# Designing a Two-Helix Binder for a SKP1-like Protein

The target is a SKP1-like protein from rosids, possibly one domain of it: MASSTSKKVTLKSSDGVIFVVDEAVALKSQTIKNMIEDDCADGEIPIPGVTGNTLAKVLEFCTKHVDDKDDELPTKFKDWDANFAKVDQNTLYYLTLAANFLNIKSLLGLMCQTVADMIKGKSPEEIRKTFNIENDFTPEEEEEIRRENAWAFN

The starting binder, which is the first working design: PEERWSERDELIMLVLMIVLQYLRERLEKLADSRDSDNNDDDDDDDDSHDDDDDDDDDDEQIYVKLIMILENLLKYLIRRIRRRMPE

Modelled complex:
Amino acid sequence: MASSTSKKVTLKSSDGVIFVVDEAVALKSQTIKNMIEDDCADGEIPIPGVTGNTLAKVLEFCTKHVDDKDDELPTKFKDWDANFAKVDQNTLYYLTLAANFLNIKSLLGLMCQTVADMIKGKSPEEIRKTFNIENDFTPEEEEEIRRENAWAFN
Amino acid sequence: PEERWSERDELIMLVLMIVLQYLRERLEKLADSRDSDNNDDDDDDDDSHDDDDDDDDDDEQIYVKLIMILENLLKYLIRRIRRRMPE
């Protein structure tokens, strides 16, 4: 089967960085797959909203998982995936946006679960601090928000 | 200061919307899988009454709580963004 010289795809990040990858790697993205199938892939495929630094990490993930049979959970590389997700918050946010735009379900699941783990078991105050969201509401505004959202805990 | 918070608040809002949609889809999947397992299994071996704290039940409750927390955070962020945007 064709694991040898497969077709190459050229991707261009929003800041102009060029990536040439195996088509199998690019096809882990449903968005890129659709572009290829619509004949929009003559030459370079532009990836708007994704910088070269972010796209490089996306492609690293897709390369590692290229042989996965479907877009479900990445189980056989659990330790690698956990290490991949150990990034600063800004990188995590941009990877999440990129995984969503590029429709890479396994990457999106890893990123979303990482974000969900940041909020799990925390109070609203702790969560605002985790995301560096300063509280600049008045006590009256806080009470209104609390009343409308008094909710997720007993 | 103002440019920093405004751009960051929008970024966090977009990410939380994505995470919220992901958690909602996961919750629906867990509910559907639970119904399918009950219908397709030959018999309920030991699952029906032992309720052994398996991951499915805990995951549903965790997702429900996370979804509520995210909805709260999104309402909070939307209010902050609107306070900074005069109309």

Every structure and every verdict below is a prediction model's view of the interface, not a laboratory measurement.

## K65M + Y76F

Both mutations sit on the binder's second helix. K65 only grazes the target's A152. Y76 lies against the target's R128, I133, F137 and I145, and its hydroxyl group hydrogen-bonds to N135. The pair is predicted to be tolerated, ranking about level with the working design. Only a variant that ranks better replaces the working design, so this one is set aside. M65 has no lasting contact, while F76 keeps the ring's neighbors and loses the hydrogen bond. The aromatic ring probably supplies most of what this position offers.

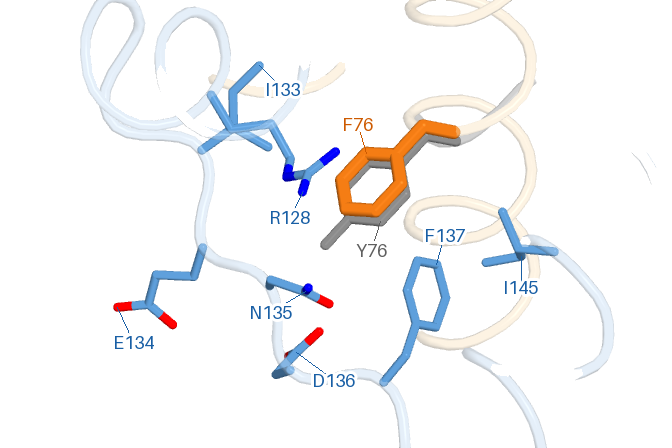
Close-up of Y76F near the target's R128, I133, N135, F137 and I145, with the old side chain gray, the new one orange and the target's residues blue. In every panel, a dashed line is a polar contact in that particular model; the discussion ignores those that don't recur across predictions.

## K65A + R80Y

K65 returns, this time as alanine. R80, also on helix 2, lies against the target's I133 and F137, hydrogen-bonds to the backbone of E134 and forms a salt bridge with D136. This variant ranks worse, and the working design stands. Y80 touches only F137, and the binder's I12 loses I133. A likely reason is that tyrosine cannot replace arginine's positive charge beside an acidic loop, though the two mutations were not separated.

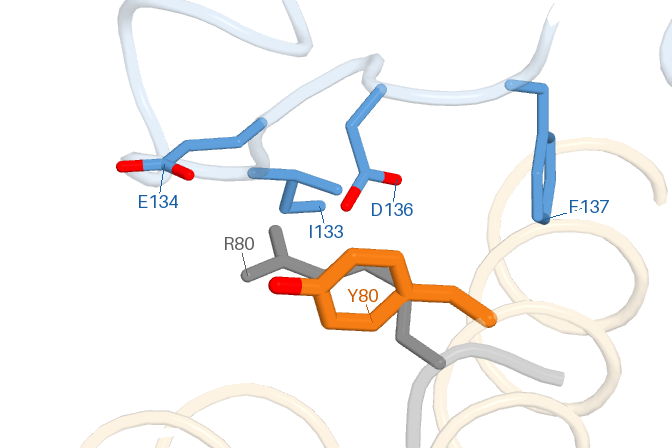
Close-up of R80Y with the target's I133, E134, D136 and F137.

## I18L + R83Y

I18, on helix 1, packs among the target's T96, L97 and N100. R83, on helix 2, hydrogen-bonds to the backbone of D136, forms salt bridges with D136 and E141, and covers F137. The prediction shows no clear change, so neither mutation is kept. L18 holds T96 and N100 but not L97, and Y83 merely brushes E141. Meanwhile the binder's Y22 picks up a hydrogen bond to Q113 and V19 reaches A116. Those new contacts may offset the lost ones.

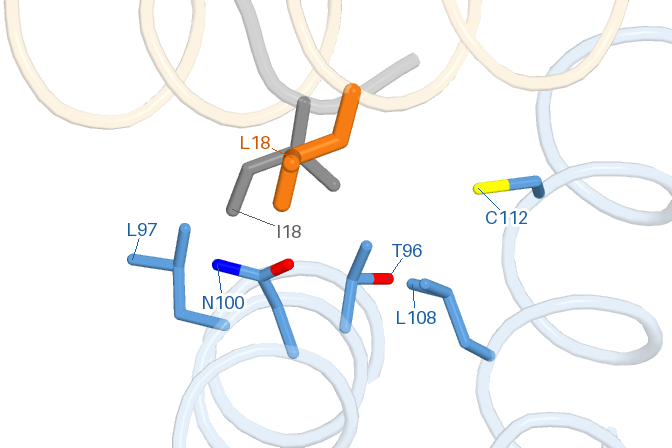
Close-up of I18L with the target's T96, L97, N100, L108 and C112.

## R8N + L23F

Both positions are on helix 1. R8 hydrogen-bonds to the target's Q89 and N90, while L23 has no lasting contact. Together the mutations are predicted to be advantageous, and this variant becomes the working design. N8 gives up both hydrogen bonds and lies only at the edge of F131 and N132. F23 settles against C112, Q113 and A116, where a larger, aromatic side chain plausibly fills space that leucine left open. The pair was never split, so the credit stays shared.

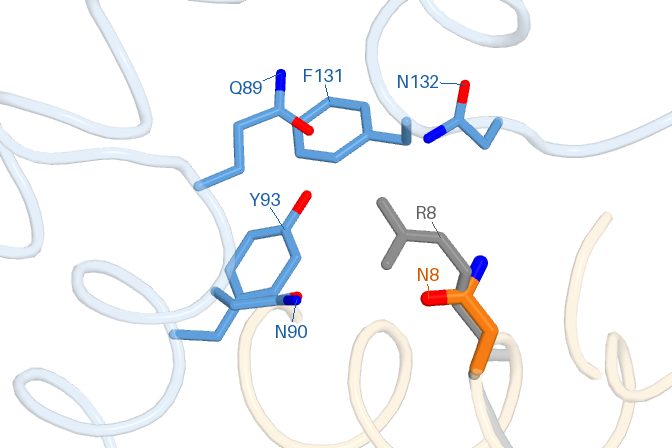
Close-up of R8N with the target's Q89, N90, Y93, F131 and N132.

## L11Y + I18W

L11, on helix 1, rests on the target's Y93, Y94 and L97. I18, farther along the same helix, now contacts L97 and N100. Both become large aromatics. The result is a large predicted loss: the model no longer places the binder with confidence, so no new contacts can be read. The working design is retained. Two bulky rings may simply be too much for this closely packed face, but which one matters more is unknown.

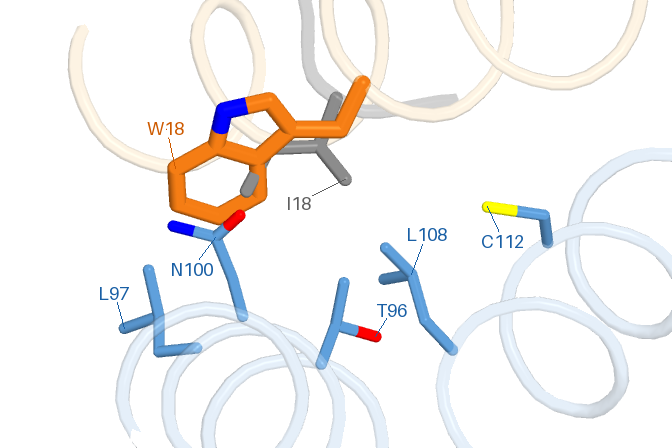
Close-up of I18W with the target's T96, L97, N100, L108 and C112.

## M68F + L77F

These are two helix 2 positions: M68 touches the target's W151, and L77 touches I133. With both changed to phenylalanine, the variant is predicted to bind more weakly and is not adopted. Yet F68 keeps W151 and adds A152, and F77 keeps I133. The one visible loss is elsewhere, where the binder's L73 comes away from F131. The contacts do not really explain the drop.

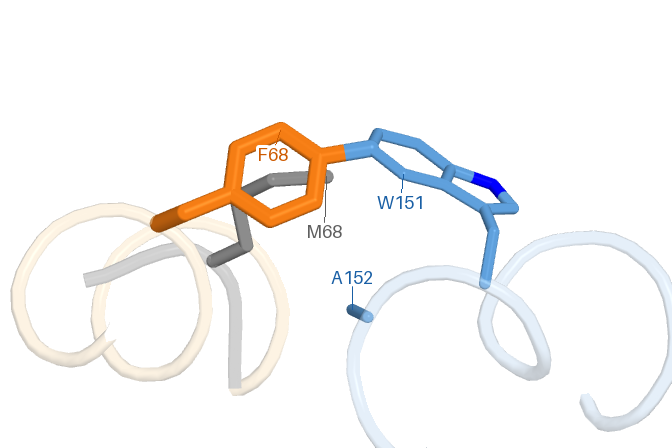
Close-up of M68F with the target's W151 and A152.

## D9N + L11F

D9, on helix 1, makes slight contact with the target's I133. L11 is tried again, now as phenylalanine, from its place on Y93, Y94 and L97. The variant ranks worse, leaving the working design unchanged. N9 has no lasting contact. F11 retains all three of its partners, but the binder's I12 loses Y93 and F23 loses Q113. The larger ring may be disturbing its neighbors, although D9N could also contribute.

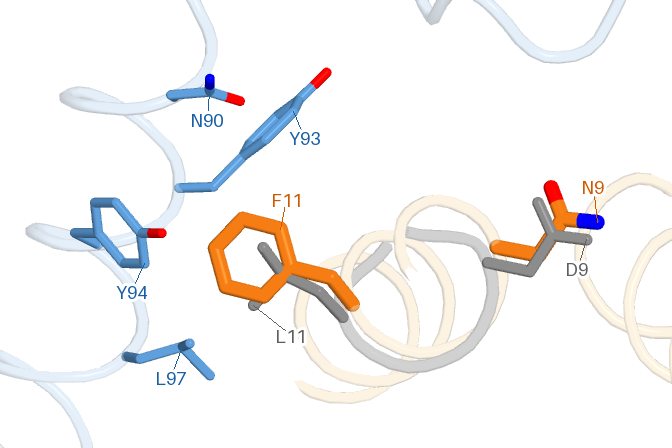
Close-up of D9N + L11F near the target's N90, Y93, Y94 and L97, with the old binder laid onto the new pose.

## L11M + R80Y

L11 has the same three partners as before. R80 holds the target's I133, E134 and F137, with its backbone hydrogen bond to E134 and its salt bridge to D136. The pair is predicted to be damaging, and the working design stays. M11 keeps every contact of L11. Y80 keeps only E134, and the binder's Y76 loses I133 and its hydrogen bond to N135. As in the earlier R80Y variant, the missing positive charge is the likelier problem.

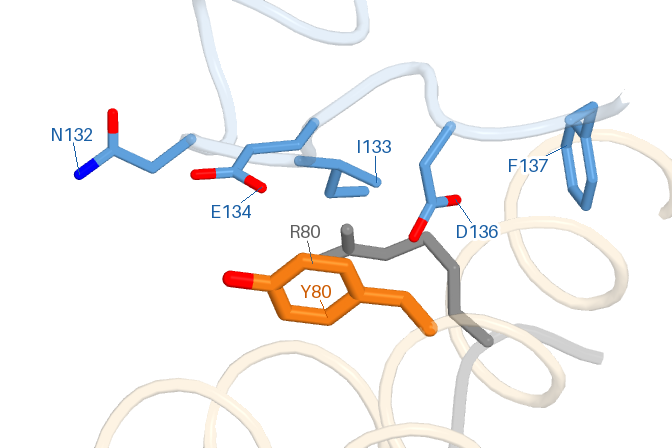
Close-up of R80Y with the target's N132, I133, E134, D136 and F137.

## L11F + I18A

This variant pairs L11F with a cut at I18, which sits on the target's L97 and N100. It comes out worse in the prediction and goes no further. F11 again keeps Y93, Y94 and L97, A18 retains only N100, and the binder's F23 loses Q113. Alanine probably leaves too little hydrophobic surface at position 18, but L11F was also present in another variant that ranked worse, so the blame may be shared.

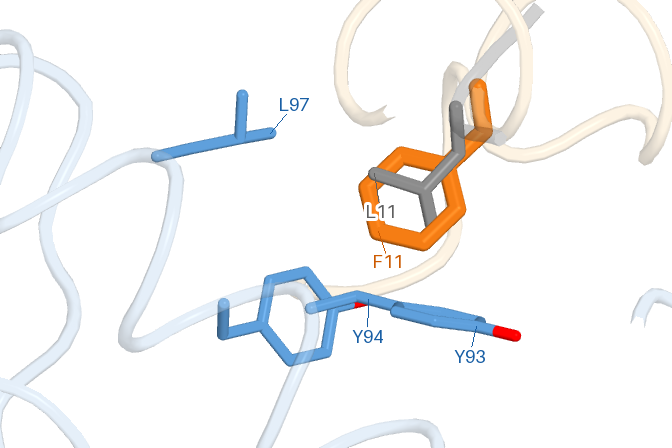
Close-up of L11F with the target's Y93, Y94 and L97.

## V15N + Y76F

V15, in the middle of helix 1, packs on the target's Y93, T96 and L97. Y76 still holds R128, I133, F137 and I145, plus its hydrogen bond to N135. A predicted loss follows, so the working design remains. N15 gains hydrogen bonds to T96 and to the backbone of Y93 but lets go of L97. F76 keeps its packing. Since Y76F was tolerated earlier beside K65M, suspicion falls on V15N: a polar side chain may suit this greasy patch poorly.

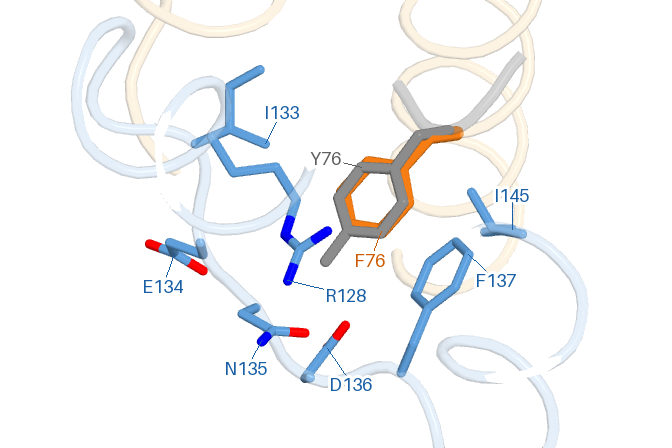
Close-up of Y76F with the target's R128, I133, N135, F137 and I145.

## V19W + Y76G

V19, on helix 1, touches the target's C112 and V115. Y76 has the partners just described, and glycine removes its side chain entirely. The variant ranks worse and is dropped. W19 spreads over L92, Y93, T96, C112, V115 and F131 and hydrogen-bonds to T96, while G76 is left with a faint touch on F137. More contact at one position evidently does not rescue the pair; losing the ring at 76 is a plausible cause.

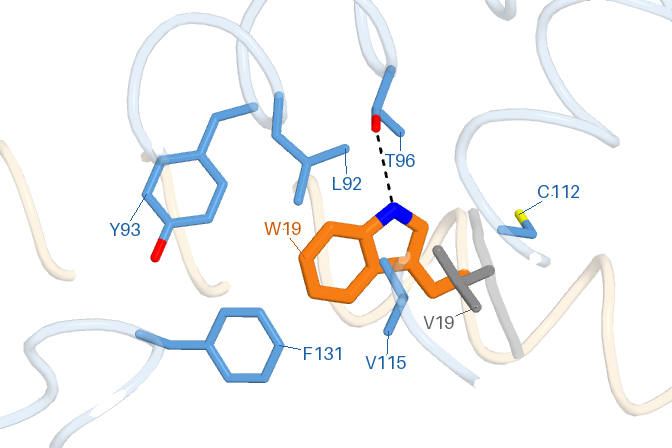
Close-up of V19W with the target's L92, Y93, T96, C112, V115 and F131.

## I12S + R83Y

I12, on helix 1, packs on the target's Y93 and F131. R83 covers F137, hydrogen-bonds to the backbone of D136 and forms a salt bridge with E141. This combination is expected to bind more weakly, and the working design is kept. S12 only skims Y93 and F131, and Y83 has no lasting contact. R83Y was tolerated beside I18L, so the small, polar serine looks the likelier culprit.

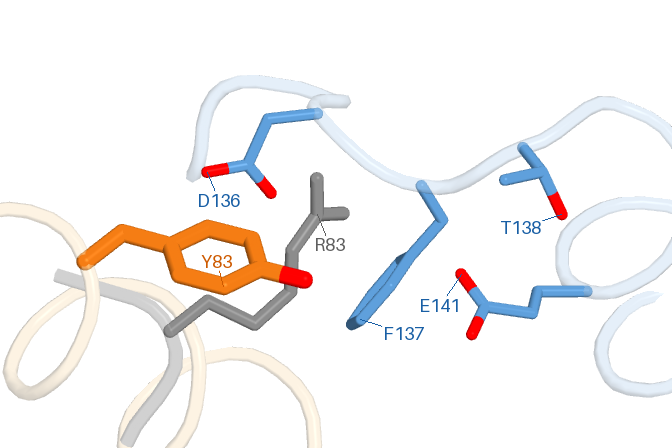
Close-up of R83Y with the target's D136, F137, T138 and E141.

## I12V + R79S

I12 is tested again, now as valine. R79, on helix 2, lies on the target's F137 and forms a salt bridge with E148. The variant ranks better and becomes the new working design, carrying both mutations on top of R8N and L23F. V12 keeps Y93 and F131; S79 keeps F137 and adds I145, without the salt bridge. Other contacts are lost, including the hydrogen bond from R83 to the backbone of D136. The contacts do not account for the improvement, nor show which mutation drives it.

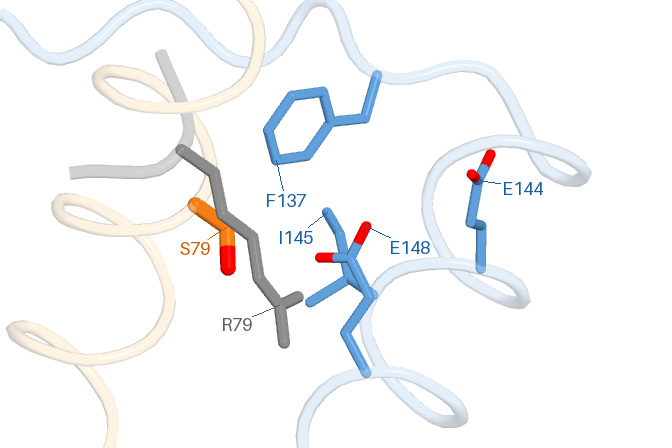
Close-up of R79S with the target's F137, E144, I145 and E148.

## E3I + I18V

E3, near the start of helix 1, has no lasting contact with the target. I18 packs on T96, L97 and N100. The predicted ranking hardly moves, so the working design carries on unchanged. I3 finds no partner either. V18 keeps T96 and N100, while the binder's L14 moves onto L97, perhaps covering for the slightly shorter side chain.

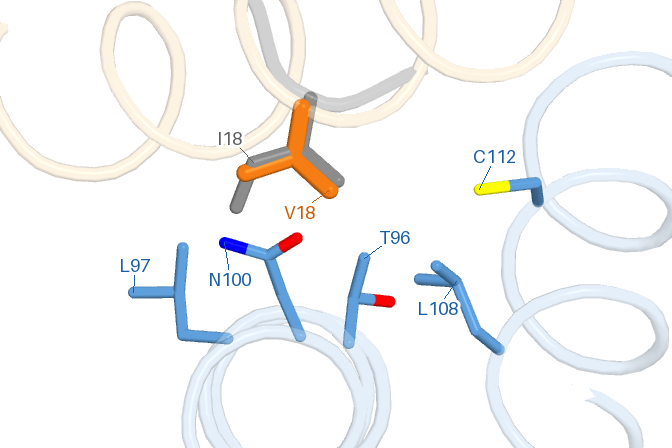
Close-up of I18V with the target's T96, L97, N100, L108 and C112.

## N38R + R80K

N38 lies in the binder's long loop, away from the target. R80 touches E134 and F137, hydrogen-bonds to the backbone of E134 and pairs with D136. The variant is predicted to be tolerated but offers no reason to switch. R38 makes no lasting contact. K80 keeps the backbone hydrogen bond and F137 but loses the D136 salt bridge. Retaining a positive charge may be what makes lysine a milder change than tyrosine.

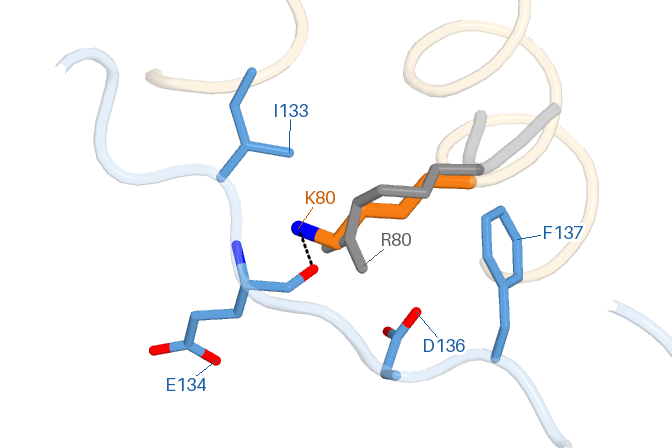
Close-up of R80K with the target's I133, E134, D136 and F137.

## F23Y + R84F

F23, from helix 1, packs on the target's C112, Q113 and A116. R84, near the end of helix 2, forms a salt bridge with D136. Swapping both leaves the ranking about level, and the working design is not replaced. Y23 holds C112 and A116 and hydrogen-bonds to Q113; F84 trades the salt bridge for packing on F137. Each new side chain finds a partner of its own, which may explain the balance.

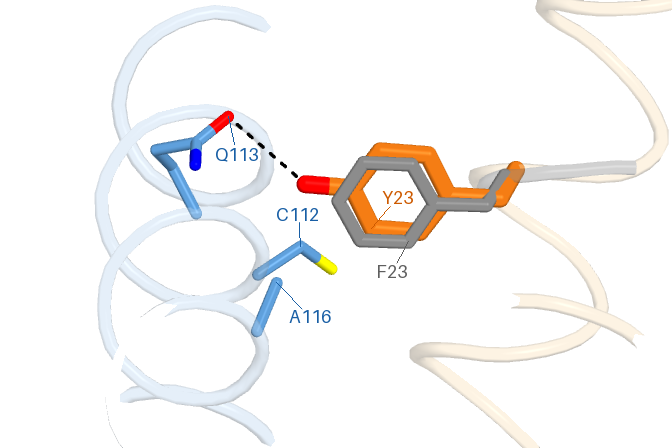
Close-up of F23Y with the target's C112, Q113 and A116.

## Y22W + R80L

Y22, on helix 1, packs on the target's G109 and C112. R80 has the same contacts as in the lysine variant. The outcome is a large predicted loss, with the binder shifting its pose, so the working design stays. W22 keeps both partners and adds L108, whereas L80 only grazes I133 and E134. Losing the charge at 80 fits the earlier tyrosine results, but the tryptophan's part cannot be ruled out.

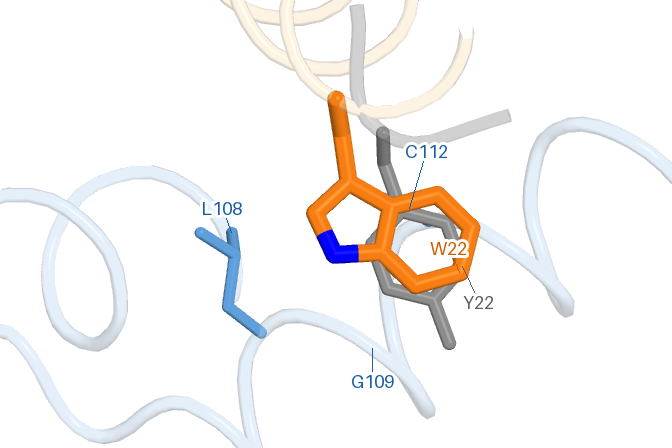
Close-up of Y22W with the target's L108, G109 and C112.

## The best design

The best-ranked design overall is the I12V + R79S variant. It differs from the start by R8N, I12V, L23F and R79S, and is predicted to bind more tightly than the starting binder: PEERWSENDELVMLVLMIVLQYFRERLEKLADSRDSDNNDDDDDDDDSHDDDDDDDDDDEQIYVKLIMILENLLKYLISRIRRRMPE

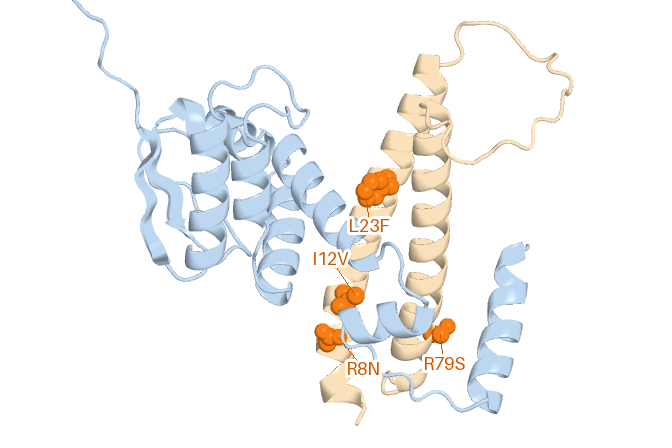
The whole final complex, with the target pale blue, the binder pale orange and the side chains that differ from the start shown as orange spheres.

## What this target wants from a binder

The predictions favor a greasy first helix. Positions 11, 12, 15, 18 and 19 lie along the target's Y93, T96, L97, C112 and F131, and medium-sized hydrophobic side chains suit them best. At 18, isoleucine, leucine and valine rank about alike, while alanine and tryptophan appear only in variants that rank worse. Every replacement of L11 also does, though always with a partner mutation. Polar residues at 12 and 15 look risky. At 23, an aromatic ring against C112 and A116 is favored.

On the second helix, position 76 wants an aromatic ring, with or without its hydroxyl. Position 80 wants a positive charge facing E134 and D136: lysine is tolerated, but tyrosine and leucine occur only in losing pairs. Charge is not needed everywhere, since R83Y and R84F each appear in a variant that holds level, and R79S is part of the best design.

Finally, extra contact is a poor guide by itself. Tryptophan at 19 and at 22 touches more of the target, yet both variants rank worse. Because mutations came in pairs, these are leanings to test one at a time, not settled rules.